# Shaping an antibody Fv against a SAP domain-containing protein

The target, a SAP domain-containing protein from Sauria: MSCSPVNVKKLKVSELKEELKKRRLSDKGLKADLMERLQAALDQEEAGGGAAVNPPPSRGRGGAAS

The starting Fv: VH: QVQLQESGPGLVKPSETLSLTCTVSGGSVSSGNYYWGWIRQPPGKGLEWIGSIDDDRTTDYNPSLKSRVTISVDTSKNQFSLKMNSMTAADTAVYYCARGGELIFGASGYVTSSAFRYWGQGTLVTVSS VL: QSALTQPPSVSGAPGQRVAISCTGSSANIGAGNSVHWYQQLPRTAPKLLIYGNNKRPSGVPDRFSGSQSGTSASLVITGLQPEDEADYFCQSYDDSLDALVFGTGTKVTVL

Predicted structure:
């Protein structure tokens, strides 16, 4: 996954769902729900100094990569 | 300042089709990233989402109503519409049109929300023989 | 059974704090779907108060606040005023129903 900015408001539903899947987030909801969810994830990645090349870590032992 | 106004019959006979239109002013039904929805409220009761249509013209319907609902957009008239077949007394309600997809604040800028910020005044539809 | 359950009524005196719960499940709020809140004054259309769990649209006083935790959400009104007497509804998306759902509604009474 490359470290490039995602412009949520320019994505179609299928693209929104793909970006959510990459992050292991739900792809259910209306288009606005998908946009809101993805933007929140992007904001968290930016605030936390984001490891943009890896998906969000799943719960488990032994920390996530990057 | 966008405004929404429902129009259509206030009385519908059982088994007939309800046809409502929402006229949009102060904005365009063709504007990007907005959702156009229909919500109803039986007298003295809560709100029920009927369905919505987004800027990609993707329709989403409440599955409990999906078999008898159609939502469409007429860009030339700046309107969106609801058709609901096979009306019964249980469908008596105030019907609202609404616009969602309002901007929310984020670290990367603004993004739309599925919340409905602008609502029409509502129109009572009574189903009676 | 409604997907989002709210207490039927809450009350408070002017100046007090009231809280309205919106109890969902793992299929809606617990799935990470945002919660929105609406105020409905008598014989009027709903008015958006809170979106995205905790954000206020312009024109909504900061005495209204929202939060979400687990499978539930809460709307808090501080400094309760007589004009806050209304019905309040939460809204979220339910992944199992494939539908937007509204809560059962709460009447706030100002004593």

HC and LC mark the binder's heavy and light chains, each numbered sequentially; residues without a chain label are the target's. The site combines loop residues K28, G29 and L30 with helical residues including K9, K31, A32, D33, M35, E36 and R37.

All complexes here are modeled, and all outcomes are predicted from them, not measured. Each step alters the template, the best design so far.

## CDR-H1 and CDR-H3

What is the net effect on binding of HC Y35T with HC F116I?

Result: A predicted net gain. In CDR-H1, the tyrosine rests against A32, whereas the smaller threonine makes no lasting contact. HC 116, in CDR-H3, has none before or after. The pose shifts, but the contacts do not explain the gain. This variant becomes the template.

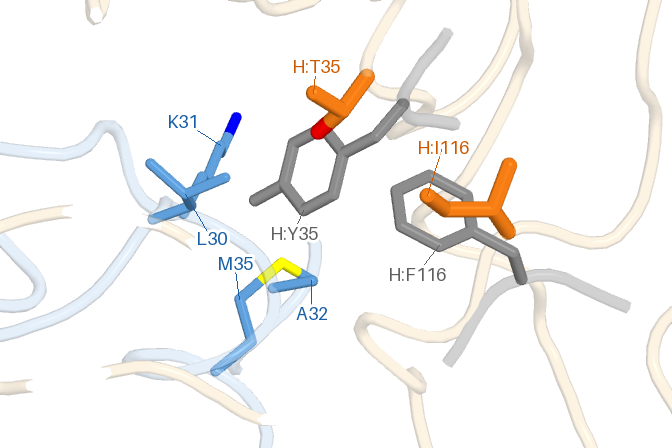
HC Y35T and HC F116I with L30, K31, A32 and M35; old side chains are gray, new ones orange and target residues blue. These views use one predicted model apiece and draw its polar contacts as dashes; the text follows the consensus of the predictions, so the two can differ.

## CDR-L3 and the target loop

With HC V111T and LC D95N, does the binder become less sticky?

Result: No, it is predicted to be about equally sticky. Neither side chain at HC 111 steadily engages the target. LC 95, in CDR-L3, lies against K28 as either aspartate or asparagine, suggesting that its charge is dispensable. The template stays.

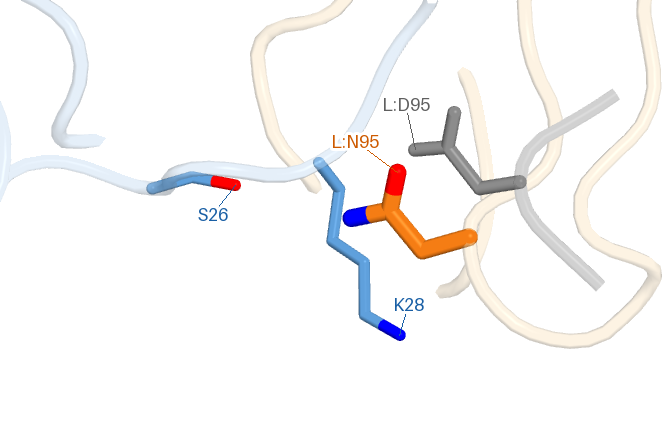
LC D95N beside S26 and K28.

What is the expected effect of LC Y93W with LC D95A?

Result: Binding is expected to diminish greatly. LC Y93 spreads across K28, G29 and L30, while LC D95 meets K28. Tryptophan may be too bulky for this loop and alanine too short, but the variant has no reliable pose to inspect. Neither is kept.

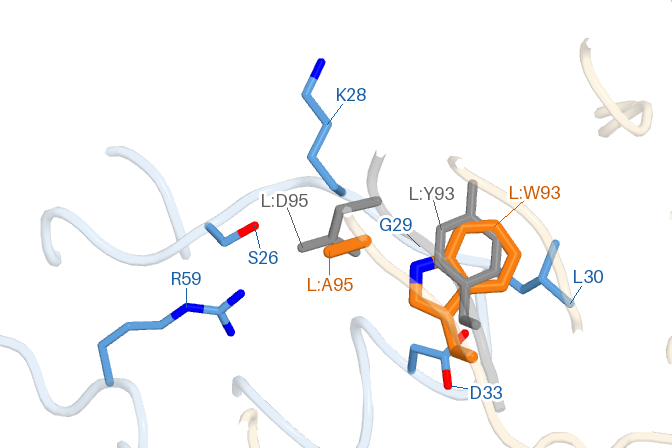
LC Y93W and LC D95A with K28, G29, L30 and D33.

Were the binder to carry HC T112H, LC G32L, LC Y93N and LC D95Y, how would it fare?

Result: Far worse than the template, by prediction. HC T112 fits against A32 and M35, where histidine may crowd. LC 93 loses the ring covering the loop, LC 95 grows beside K28, and LC 32 had no stable contact. The variant cannot be placed confidently, so the cause stays open.

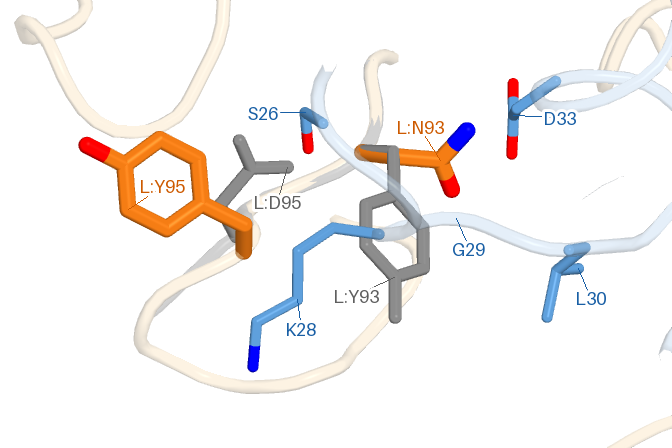
LC Y93N and LC D95Y overlaid on the template's pose, with K28, G29 and L30.

Would HC D56V, LC G32W, LC Y93L and LC L100M compromise the binder's hold?

Result: Yes, the predicted hold is far weaker. Valine cannot reproduce HC D56's salt bridge to K31 or its hydrogen bond to the V13 backbone. LC Y93 and LC L100, both against L30, change shape, and LC 32 gains bulk. With the pose uncertain, any of these could contribute.

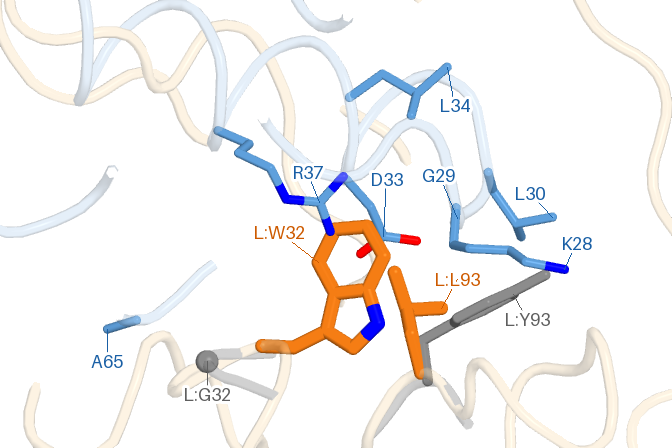
LC Y93L and LC G32W overlaid on the template's pose, with K28, L30, D33 and R37.

## The heavy-chain loops and the helices

What net effect follows from HC T35L, HC L103E, HC Y110I and LC D95N?

Result: A net gain in modeled binding. HC L35 reaches L30 and A32, nonpolar partners that suit leucine and that threonine did not engage. HC E103 grazes K9, HC 110 trades contact with K9 for a brush with Q39, and LC 95 stays against K28. In the shifted pose, HC D56 also meets K12. All four substitutions enter the template.

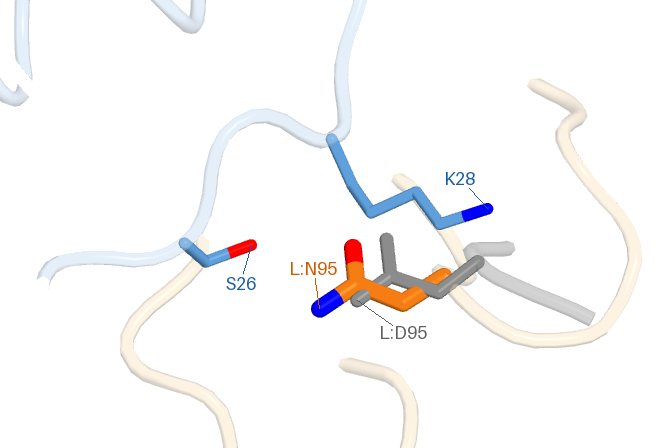
LC D95N with S26 and K28.

Does the binder lose stickiness with HC D56P, HC V111A, HC R117T and LC S34P?

Result: Yes, it is predicted to be far less sticky. Proline at HC 56, in CDR-H2, gives up the K31 salt bridge and K12 contact, and HC D55 loses its bridge too. Proline at LC 34, in CDR-L1, cannot donate serine's hydrogen bond to E36. HC 111 leaves Q39, while HC 117 remains unengaged. The pose moves and HC S114 gains contacts, apparently too little to compensate.

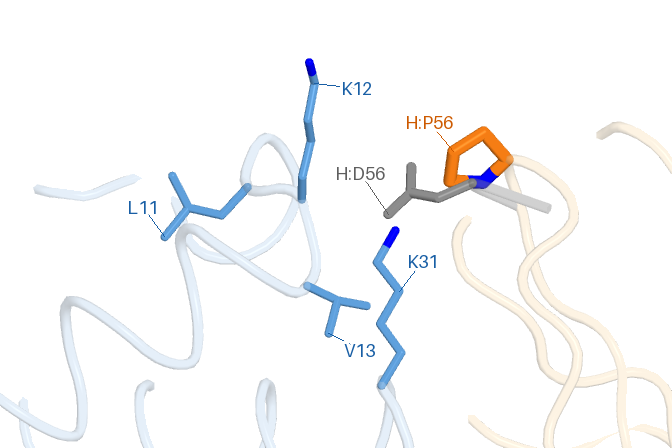
HC D56P with K12, V13 and K31.

What should we expect from HC I110Y with LC N95D?

Result: Essentially no effect on binding is expected. The tyrosine returns to K9, LC 95 keeps K28, and HC T112 meets A32 as the pose adjusts. These reversals suggest that the template's latest gain owes more to HC T35L, HC L103E or both. The template stays.

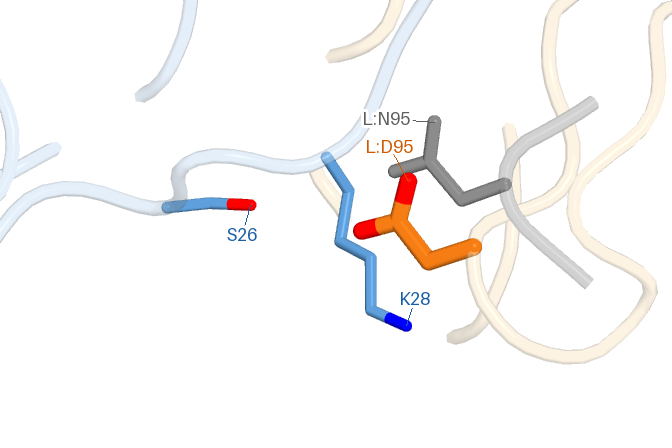
LC N95D beside S26 and K28.

How would a binder carrying HC L35F and HC I104D fare against the target?

Result: Better than the template, by prediction. The phenylalanine keeps A32 but leaves L30, and HC 104, in CDR-H3, has no lasting contact either way. The pose shifts: HC E102 forms a salt bridge with K9 and HC T112 reaches A32, while HC N33 leaves M35 and HC D56 leaves K12. The new charge pair may explain the gain. Both substitutions enter the template.

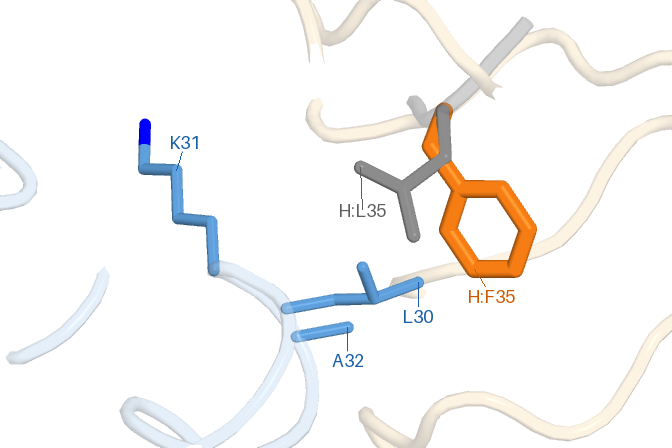
HC L35F with L30, K31 and A32.

## Around D33 and the CDR-H3 rim

Would LC N53W with LC Y93G loosen the binder's hold?

Result: Yes, the computed hold weakens. LC 53, in CDR-L2, engages nothing steadily in either form. Glycine at LC 93 abandons K28 and G29 and only skims D33. In the altered pose, LC D98 trades its K28 salt bridge for a hydrogen bond to the G29 backbone, and LC N95 bonds to R37. The missing ring is the likelier cause.

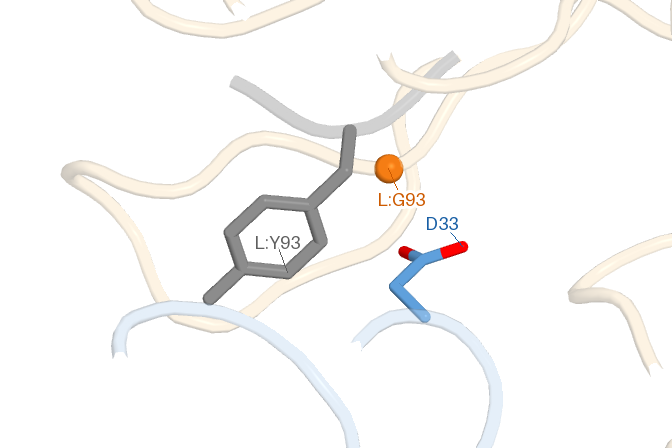
LC Y93G near D33, with the template overlaid on the new pose.

What is the net effect of HC E103L with HC S108R?

Result: Practically none is predicted. Neither CDR-H3 position holds the target before or after, which may be why the changes in charge are tolerated. HC N33 regains M35, but the template stays.

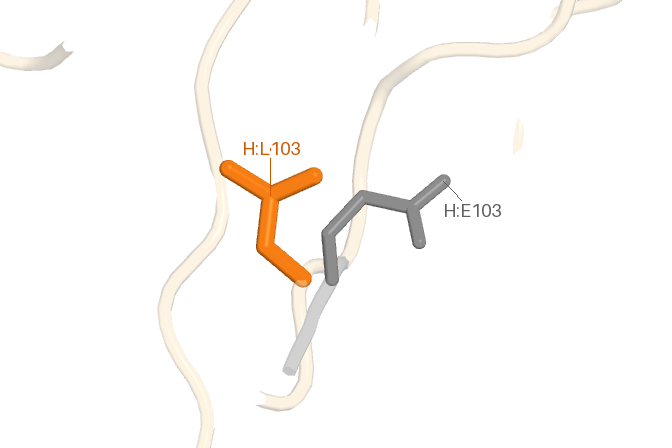
HC E103L, with no target residue close enough to draw.

With HC S52D, HC S113G, HC S114N and LC L100I, is the binder less sticky?

Result: Yes, far less in the prediction. In the template, HC S52 skims L30, HC S113 skims A32 and E36, HC S114 hydrogen-bonds to D33, and LC L100 sits against L30. A charge beside nonpolar L30, or extra bulk at D33, could be costly, but no dependable pose emerges to tell us.

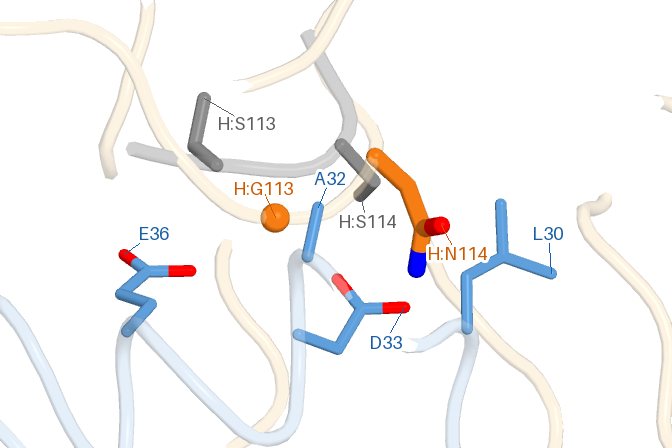
HC S114N and HC S113G overlaid on the template's pose, with L30, A32, D33 and E36.

What effect is expected from HC S114H with LC N53K?

Result: Binding is expected to fall sharply. Histidine keeps the hydrogen bond to D33 and presses against that residue, while LC 53 stays unengaged. However, the hydrogen bonds from LC N33 to R37 and LC S34 to E36 disappear. The larger ring may push CDR-L1 away, outweighing new heavy-chain contacts with V13 and M35.

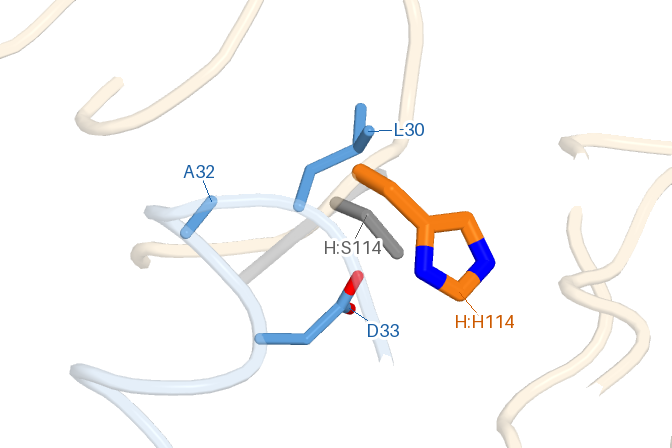
HC S114H with L30, A32 and D33.

Were the binder to carry HC A107D, HC S108G, HC I116F and LC N95D, how would it compare?

Result: It is predicted to fare worse than the template. The three CDR-H3 positions lack stable contacts in both designs, and LC 95 keeps K28. The pose shifts, perhaps through a change in loop shape, but the contacts leave the loss unexplained.

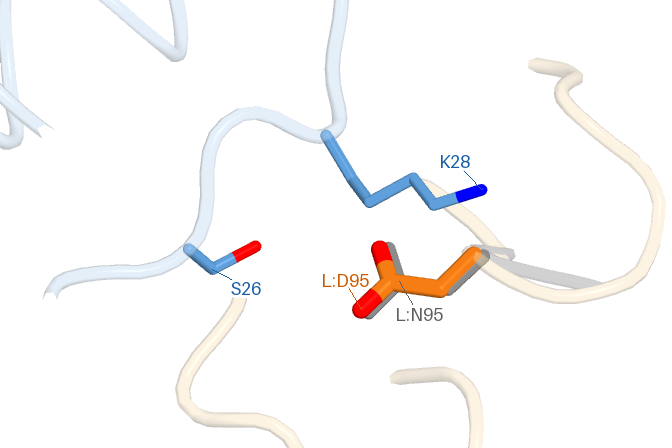
LC N95D with S26 and K28, the template overlaid on the new pose.

Would HC F35Y, HC E102Q, LC A31G and LC S34K compromise the hold?

Result: Yes, the modeled hold weakens. HC Q102 still touches K9 but, being neutral, forms no salt bridge. LC K34 lies against E36 without serine's hydrogen bond, despite its complementary charge. HC Y35 adds L30 to its A32 contact, and LC 31 stays unengaged. The polar losses plausibly outweigh added contacts, including those at V13 and M35.

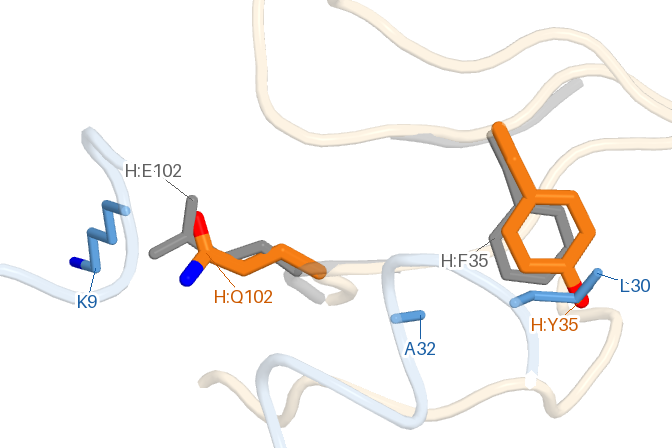
HC F35Y and HC E102Q with K9, L30 and A32.

## The whole interface

The best design overall: VH: QVQLQESGPGLVKPSETLSLTCTVSGGSVSSGNYFWGWIRQPPGKGLEWIGSIDDDRTTDYNPSLKSRVTISVDTSKNQFSLKMNSMTAADTAVYYCARGGEEDFGASGIVTSSAIRYWGQGTLVTVSS VL: QSALTQPPSVSGAPGQRVAISCTGSSANIGAGNSVHWYQQLPRTAPKLLIYGNNKRPSGVPDRFSGSQSGTSASLVITGLQPEDEADYFCQSYDNSLDALVFGTGTKVTVL

It carries HC Y35F, HC L103E, HC I104D, HC Y110I, HC F116I and LC D95N. It is predicted to bind far better than the starting Fv, with moderate confidence in the modeled interface.

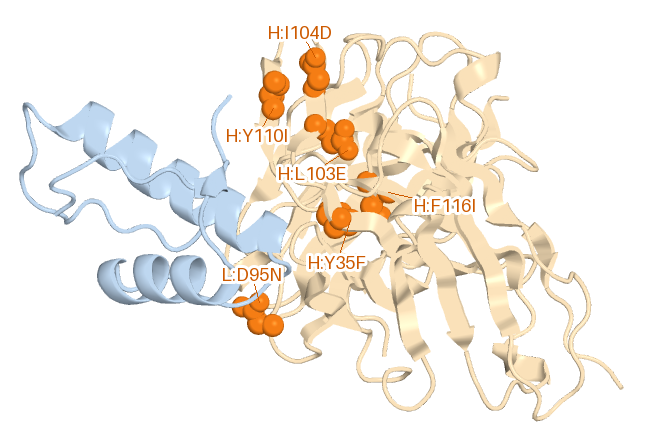
The final complex, target pale blue and binder pale orange, with side chains that differ from the start as orange spheres.

What does this target want? Every step combines substitutions, so individual preferences are inferences. The predictions favor acidic partners for its lysines: HC D55 and HC D56 for K31, HC E102 for K9, and LC D98 for K28. They favor tyrosine at LC 93 across the loop, HC W49 and LC L100 around L30, a hydrophobic residue such as HC F35 at A32, and compact HC T112 against A32 and M35. Small polar side chains suit the charged helical face: HC S114 for D33, LC S34 for E36 and LC N33 for R37. LC 95 accepts aspartate or asparagine.

The predictions disfavor variants that replace LC Y93, enlarge HC S114, remove the salt-bridging acids, or put proline or lysine at LC 34.